The binder in these notes covers a surface built mostly of strands on a phosphatidylinositol-4-phosphate 5-kinase from Allomuricauda eckloniae. Aromatic side chains lie exposed there, with charged residues among them and in the adjoining loops.

Target, possibly a single domain: MIQKQLKHKTAGEYLTFTNAKGSQMHYVGQVKNGKANGFGVAILSTGSRYVGDWKDNQRNGEGSFYWADGEYYTGHYVNDKRSGKGTYHWPNGEKFVGFWKDDERTGEGAFYGKKGDLVASGVWNHDELVVTNKP

Starting nanobody: EVQLVESGGGLVQPGGSLRLSCAASGFTFAMYGLAWFRQAPGKEREFVAESKTFGSTNYGASVVGRFTMSRDDSKNTVYLQMNSLRAEDTAVYYCAARDKLKRYWEDAYWGQGTLVTVSS

Numbering runs sequentially along each chain, without an antibody scheme. All structures and outcomes are computed rather than measured, so real binding may differ. Each step edits the template, meaning the best design so far.

## Step 1: T28W+F54Y+R103G

Predicted affinity is much lower, and no reliable pose emerges. In the template, R103 in CDR3 rests against target W67, forms salt bridges with target D69 and E71, and hydrogen-bonds to target Y88. Glycine offers none of this, which makes R103G the likeliest cause.

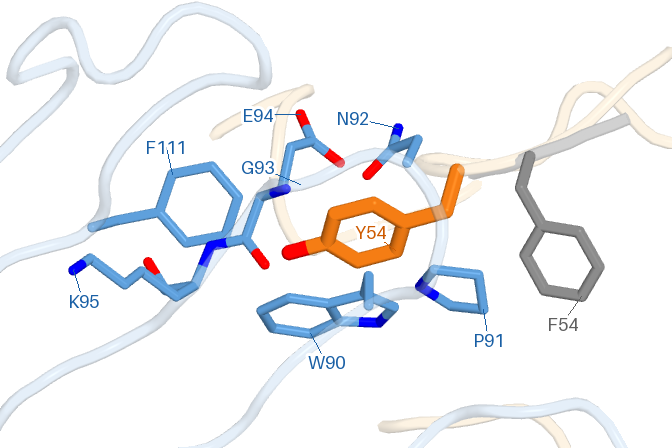
F54Y overlaid on the template's pose, with the old side chain gray, the new one orange, and target residues including W90, P91 and N92 blue. Here and below, any dashes link polar atoms that lie close in one sampled model; a bond that most other predictions lack is treated as absent in the text.

## Step 2: A30K+F54I+K100V

This variant is expected to be a far weaker binder, and its placement is uncertain. K100 lies against target W90 and pairs with target E94. Short, uncharged valine cannot do both, though losing the F54 ring beside target P91 may also matter.

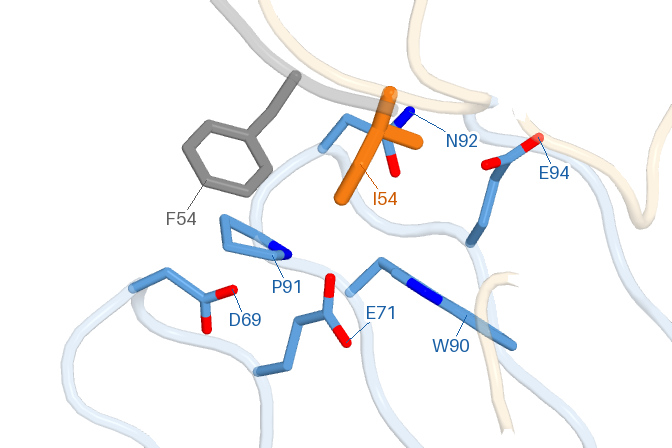
F54I overlaid on the template's pose, near target D69 and P91.

## Step 3: T53N+D99F

The pair is predicted to diminish binding sharply, leaving no dependable pose. Phenylalanine cannot reproduce the salt bridge from D99 to target R105, a plausible cause. T53, which touches target W90, changes too.

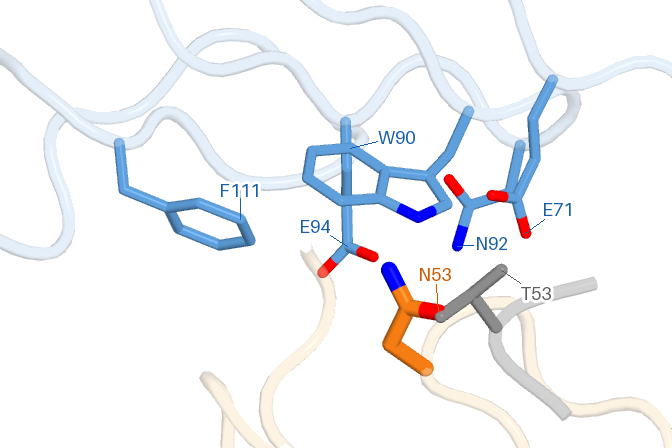
T53N overlaid on the template's pose, near target W90, N92 and E94.

## Step 4: A30R+F54Y

Predicted affinity is higher, and this becomes the template. In CDR1, A30 only grazes the surface, whereas the long, positive R30 lies on target V119 and reaches target D117 for a salt bridge. In CDR2, Y54 stays against target P91 and adds a hydrogen bond to the backbone of target D69. Either gain could contribute.

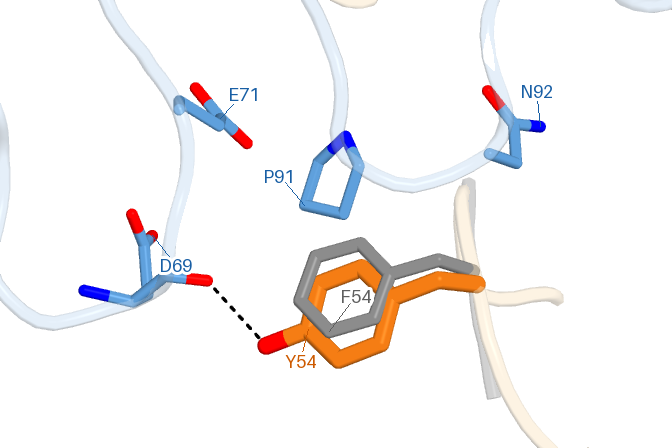
F54Y with target D69, E71, P91 and N92.

## Step 5: T53N+L101I+Y104T

These edits are predicted to boost binding, and all carry forward. N53 trades packing on target W90 for a hydrogen bond to target E94, while the unedited Y54 shifts its hydrogen bonding toward target E71. I101 meets the same target residues as leucine: Y88, W90, W100 and R105. Binder position 104 makes no lasting contact either way. The presence of T53N here suggests that D99F is the problem in step 3.

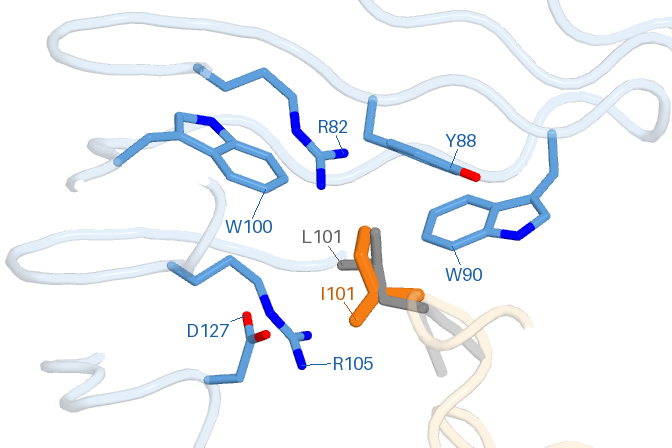
L101I with target Y88, W90, W100 and R105.

## Step 6: D99E+I101L+R103Q

A much weaker binder is expected, with no trustworthy pose. E99 keeps its charge but is longer, and L101 restores the starting residue. Suspicion falls mainly on neutral Q103, which cannot form salt bridges with target D69 and E71.

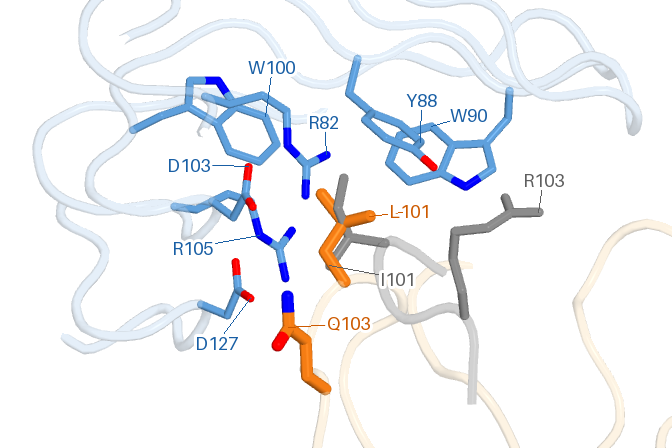
I101L+R103Q with target Y88, W90, W100 and R105.

## Step 7: T28S+Y54F+R103Q

Again predicted affinity is far lower and the pose unresolved. T28 is peripheral, but F54 lacks the hydroxyl that tyrosine offers the target's D69 and E71 patch, and Q103 withdraws the positive charge facing it. Two steps now implicate R103Q, though neither isolates it.

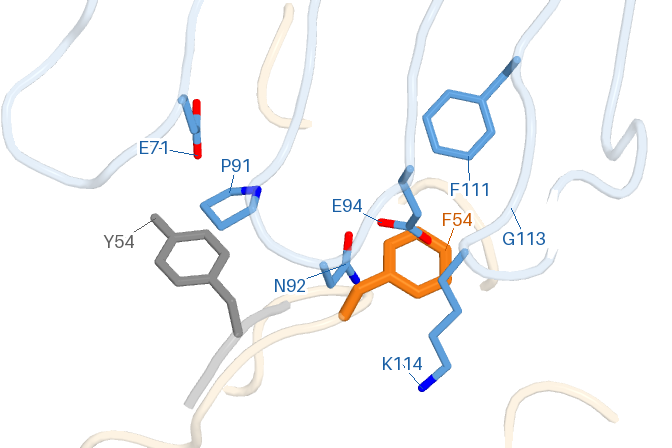
Y54F overlaid on the template's pose, near target E71, P91 and N92.

## Step 8: T28I+L34M+G55D

The result is expected to be a stronger binder and becomes the template. Where G55 has no stable partner, D55 forms a salt bridge with target K114, the most visible explanation. I28, like threonine, only brushes target V119, A120 and L129, and binder position 34 remains without regular contact.

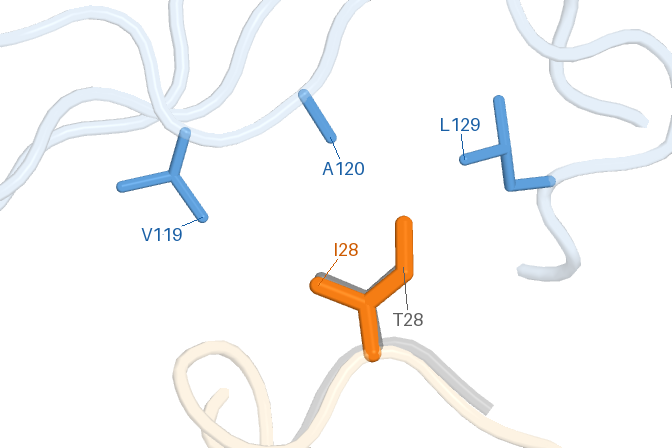
T28I with target V119, A120 and L129.

## Step 9: D55S+I101P

Together these are predicted to diminish binding greatly. S55 gives up the bridge to target K114. P101 gains a backbone hydrogen bond with target R82 but leaves target W100, and the binder's K100 loses its backbone hydrogen bond to target W90. Both the missing charge and proline's constraint on the loop may contribute.

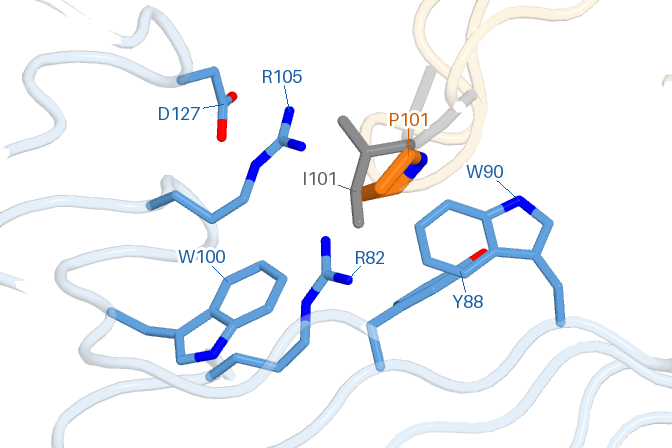
I101P with target R82, Y88, W90 and W100.

## Step 10: Y54W+D99G

Predicted affinity is much lower, and the binder cannot be placed with confidence. G99 removes the acid that pairs with target R105, echoing step 3. Tryptophan may also be too bulky where Y54 now sits, against target P91 and N92.

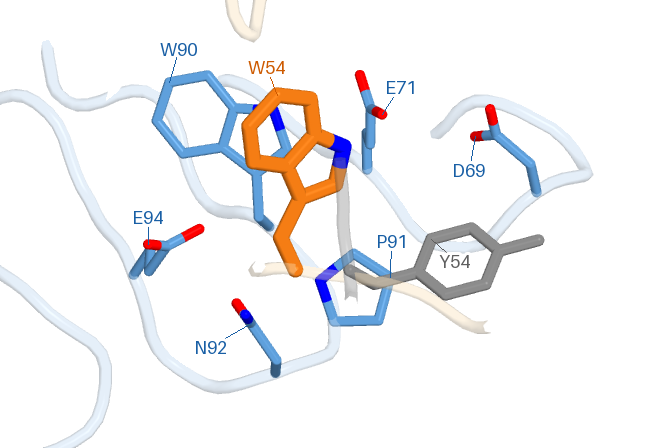
Y54W overlaid on the template's pose, near target P91 and N92.

## Step 11: I101G+R103L

This design is expected to bind far more weakly, and its pose shifts. G101 has no side chain to fill the aromatic patch, and L103 touches target K21 instead of the acidic pair. R30 also switches from target D117 to target E94, suggesting that CDR3 holds the other loops in position.

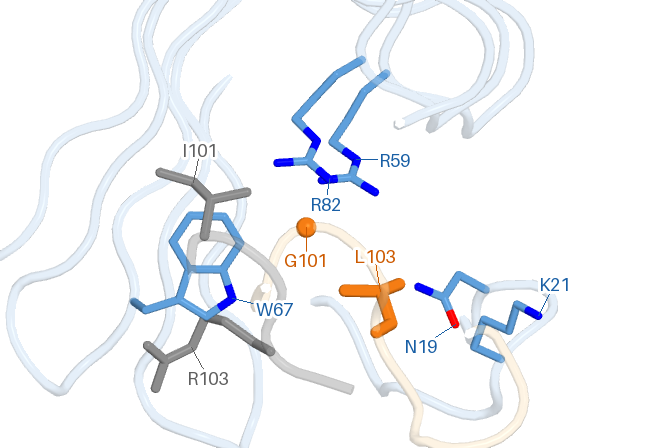
I101G+R103L near target K21, W67 and R82, with the old binder overlaid on the new pose.

## Step 12: G33A+Y54V

Predicted affinity is higher, and both edits join the template. Their own contacts do not explain this: A33 has no consistent partner, and V54 leaves target P91 and N92 to skim target K114. Nearby, however, K52 gains a salt bridge with target E71, and N53 packs and hydrogen-bonds with target N92. Perhaps CDR2 settles more favorably, outweighing a lost backbone hydrogen bond between K100 and target W90.

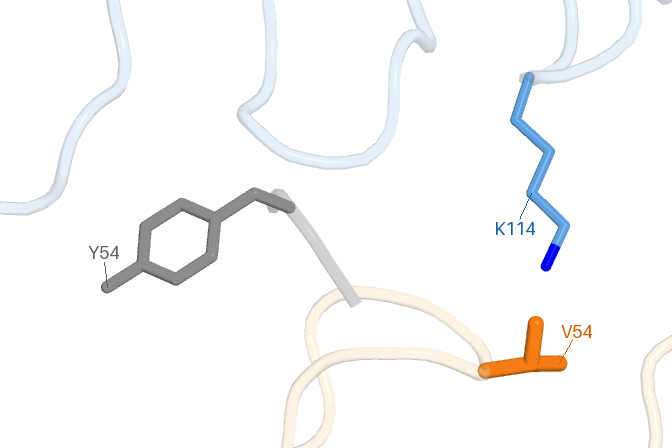
Y54V near target K114, with the old binder overlaid on the new pose.

## Step 13: N53Y+R103L

The combination is predicted to diminish binding severely. L103 holds none of arginine's contacts. Y53 still touches target N92 but loses the hydrogen bonds to it and to target E94, while D55 parts from target N92 and K114. Damage to both loops probably adds up.

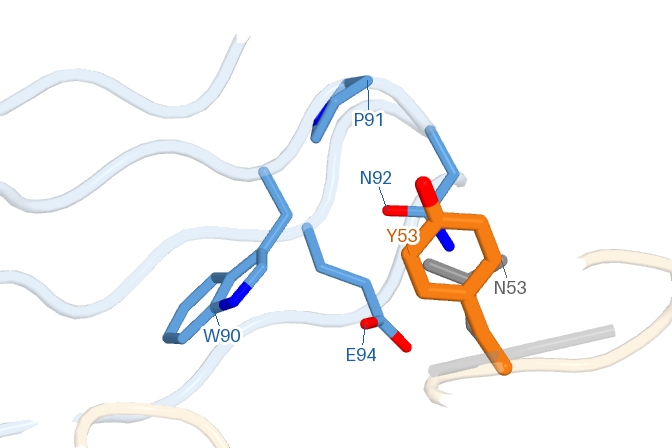
N53Y with target W90, P91, N92 and E94.

## Step 14: R30L+R103H

Here predicted affinity is lower. L30 stays on target V119, and H103 retains target W67 and Y88, but both positions lose their salt bridges, and N53 and D55 lose hydrogen bonds. Histidine's partial mimicry of arginine may explain why the drop is milder than in other variants that replace R103.

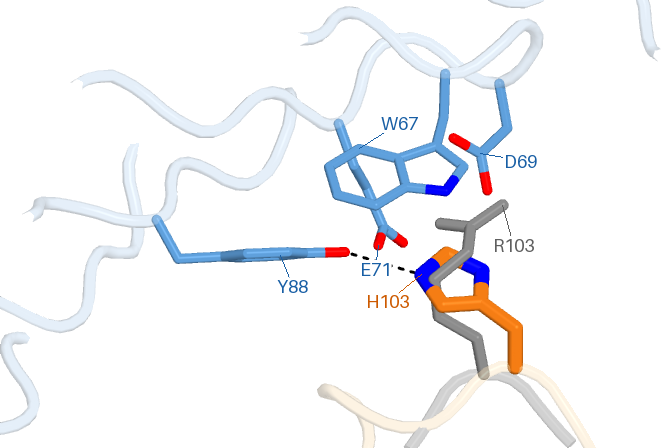
R103H with target W67, D69, E71 and Y88.

## Step 15: K100Y+R103F

The expectation is a far weaker binder, without a credible pose. Rings might seem suited to target W90 and W67, but lysine and arginine already pack there while also pairing with target E94, D69 and E71. Losing those charges is the likely cost.

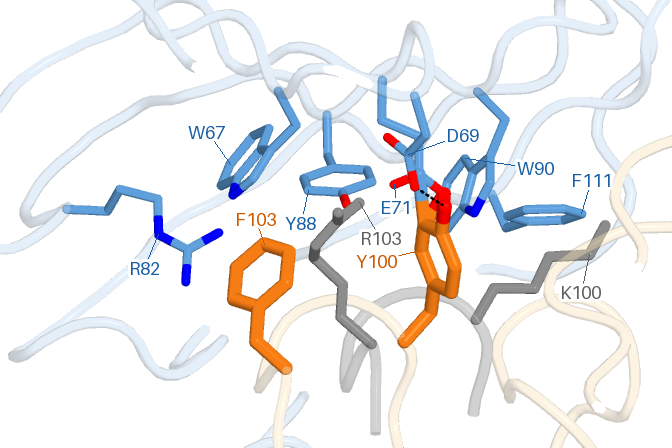
K100Y+R103F with target W67, D69, E71, W90 and F111.

## Step 16: I28G+I101V

Predicted affinity is lower, so the template stands. Valine, one carbon smaller, keeps target W90, W100 and R105 but no longer reaches target Y88 and F96. Looser packing probably matters, although G28 also gives up its predecessor's light contacts.

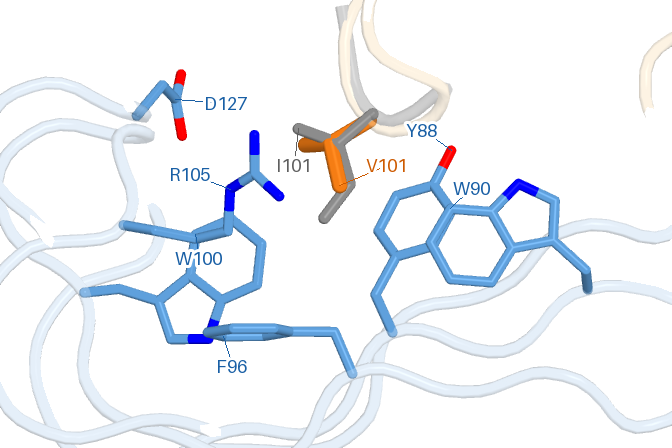
I101V with target Y88, W90, F96 and W100.

## The final design

The best design comes from step 12, with predicted affinity far higher than at the start. It carries T28I+A30R+G33A+L34M+T53N+F54V+G55D+L101I+Y104T.

Final sequence: EVQLVESGGGLVQPGGSLRLSCAASGFIFRMYAMAWFRQAPGKEREFVAESKNVDSTNYGASVVGRFTMSRDDSKNTVYLQMNSLRAEDTAVYYCAARDKIKRTWEDAYWGQGTLVTVSS

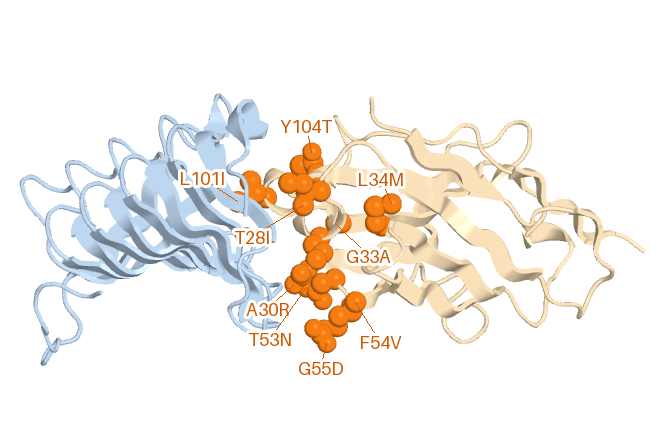
The final complex, with the target pale blue, the binder pale orange, and side chains that differ from the start as orange spheres.

## What this target wants

Since edits always come in groups, preferences at single positions are inferences. The predictions favor a CDR3 with a full-sized aliphatic residue, such as I101, against target Y88, W90, F96 and W100. Matched charges surround it: D99 for target R105, K100 for target E94, and R103 for target D69 and E71.

In CDR1, they favor positive R30 beside target D117, while the unedited, hydrophobic M31 covers target F111 and W124. In CDR2, they favor polar partners: K52 for target D69 and E71, N53 for target N92 and E94, and D55 for target K114. Binder position 54 needs no ring.

The changes to avoid, by these predictions, are neutralizing the charges at binder positions 99, 100 and 103, putting a smaller residue or proline at 101, and exchanging the hydrogen bonds of N53 for bulk.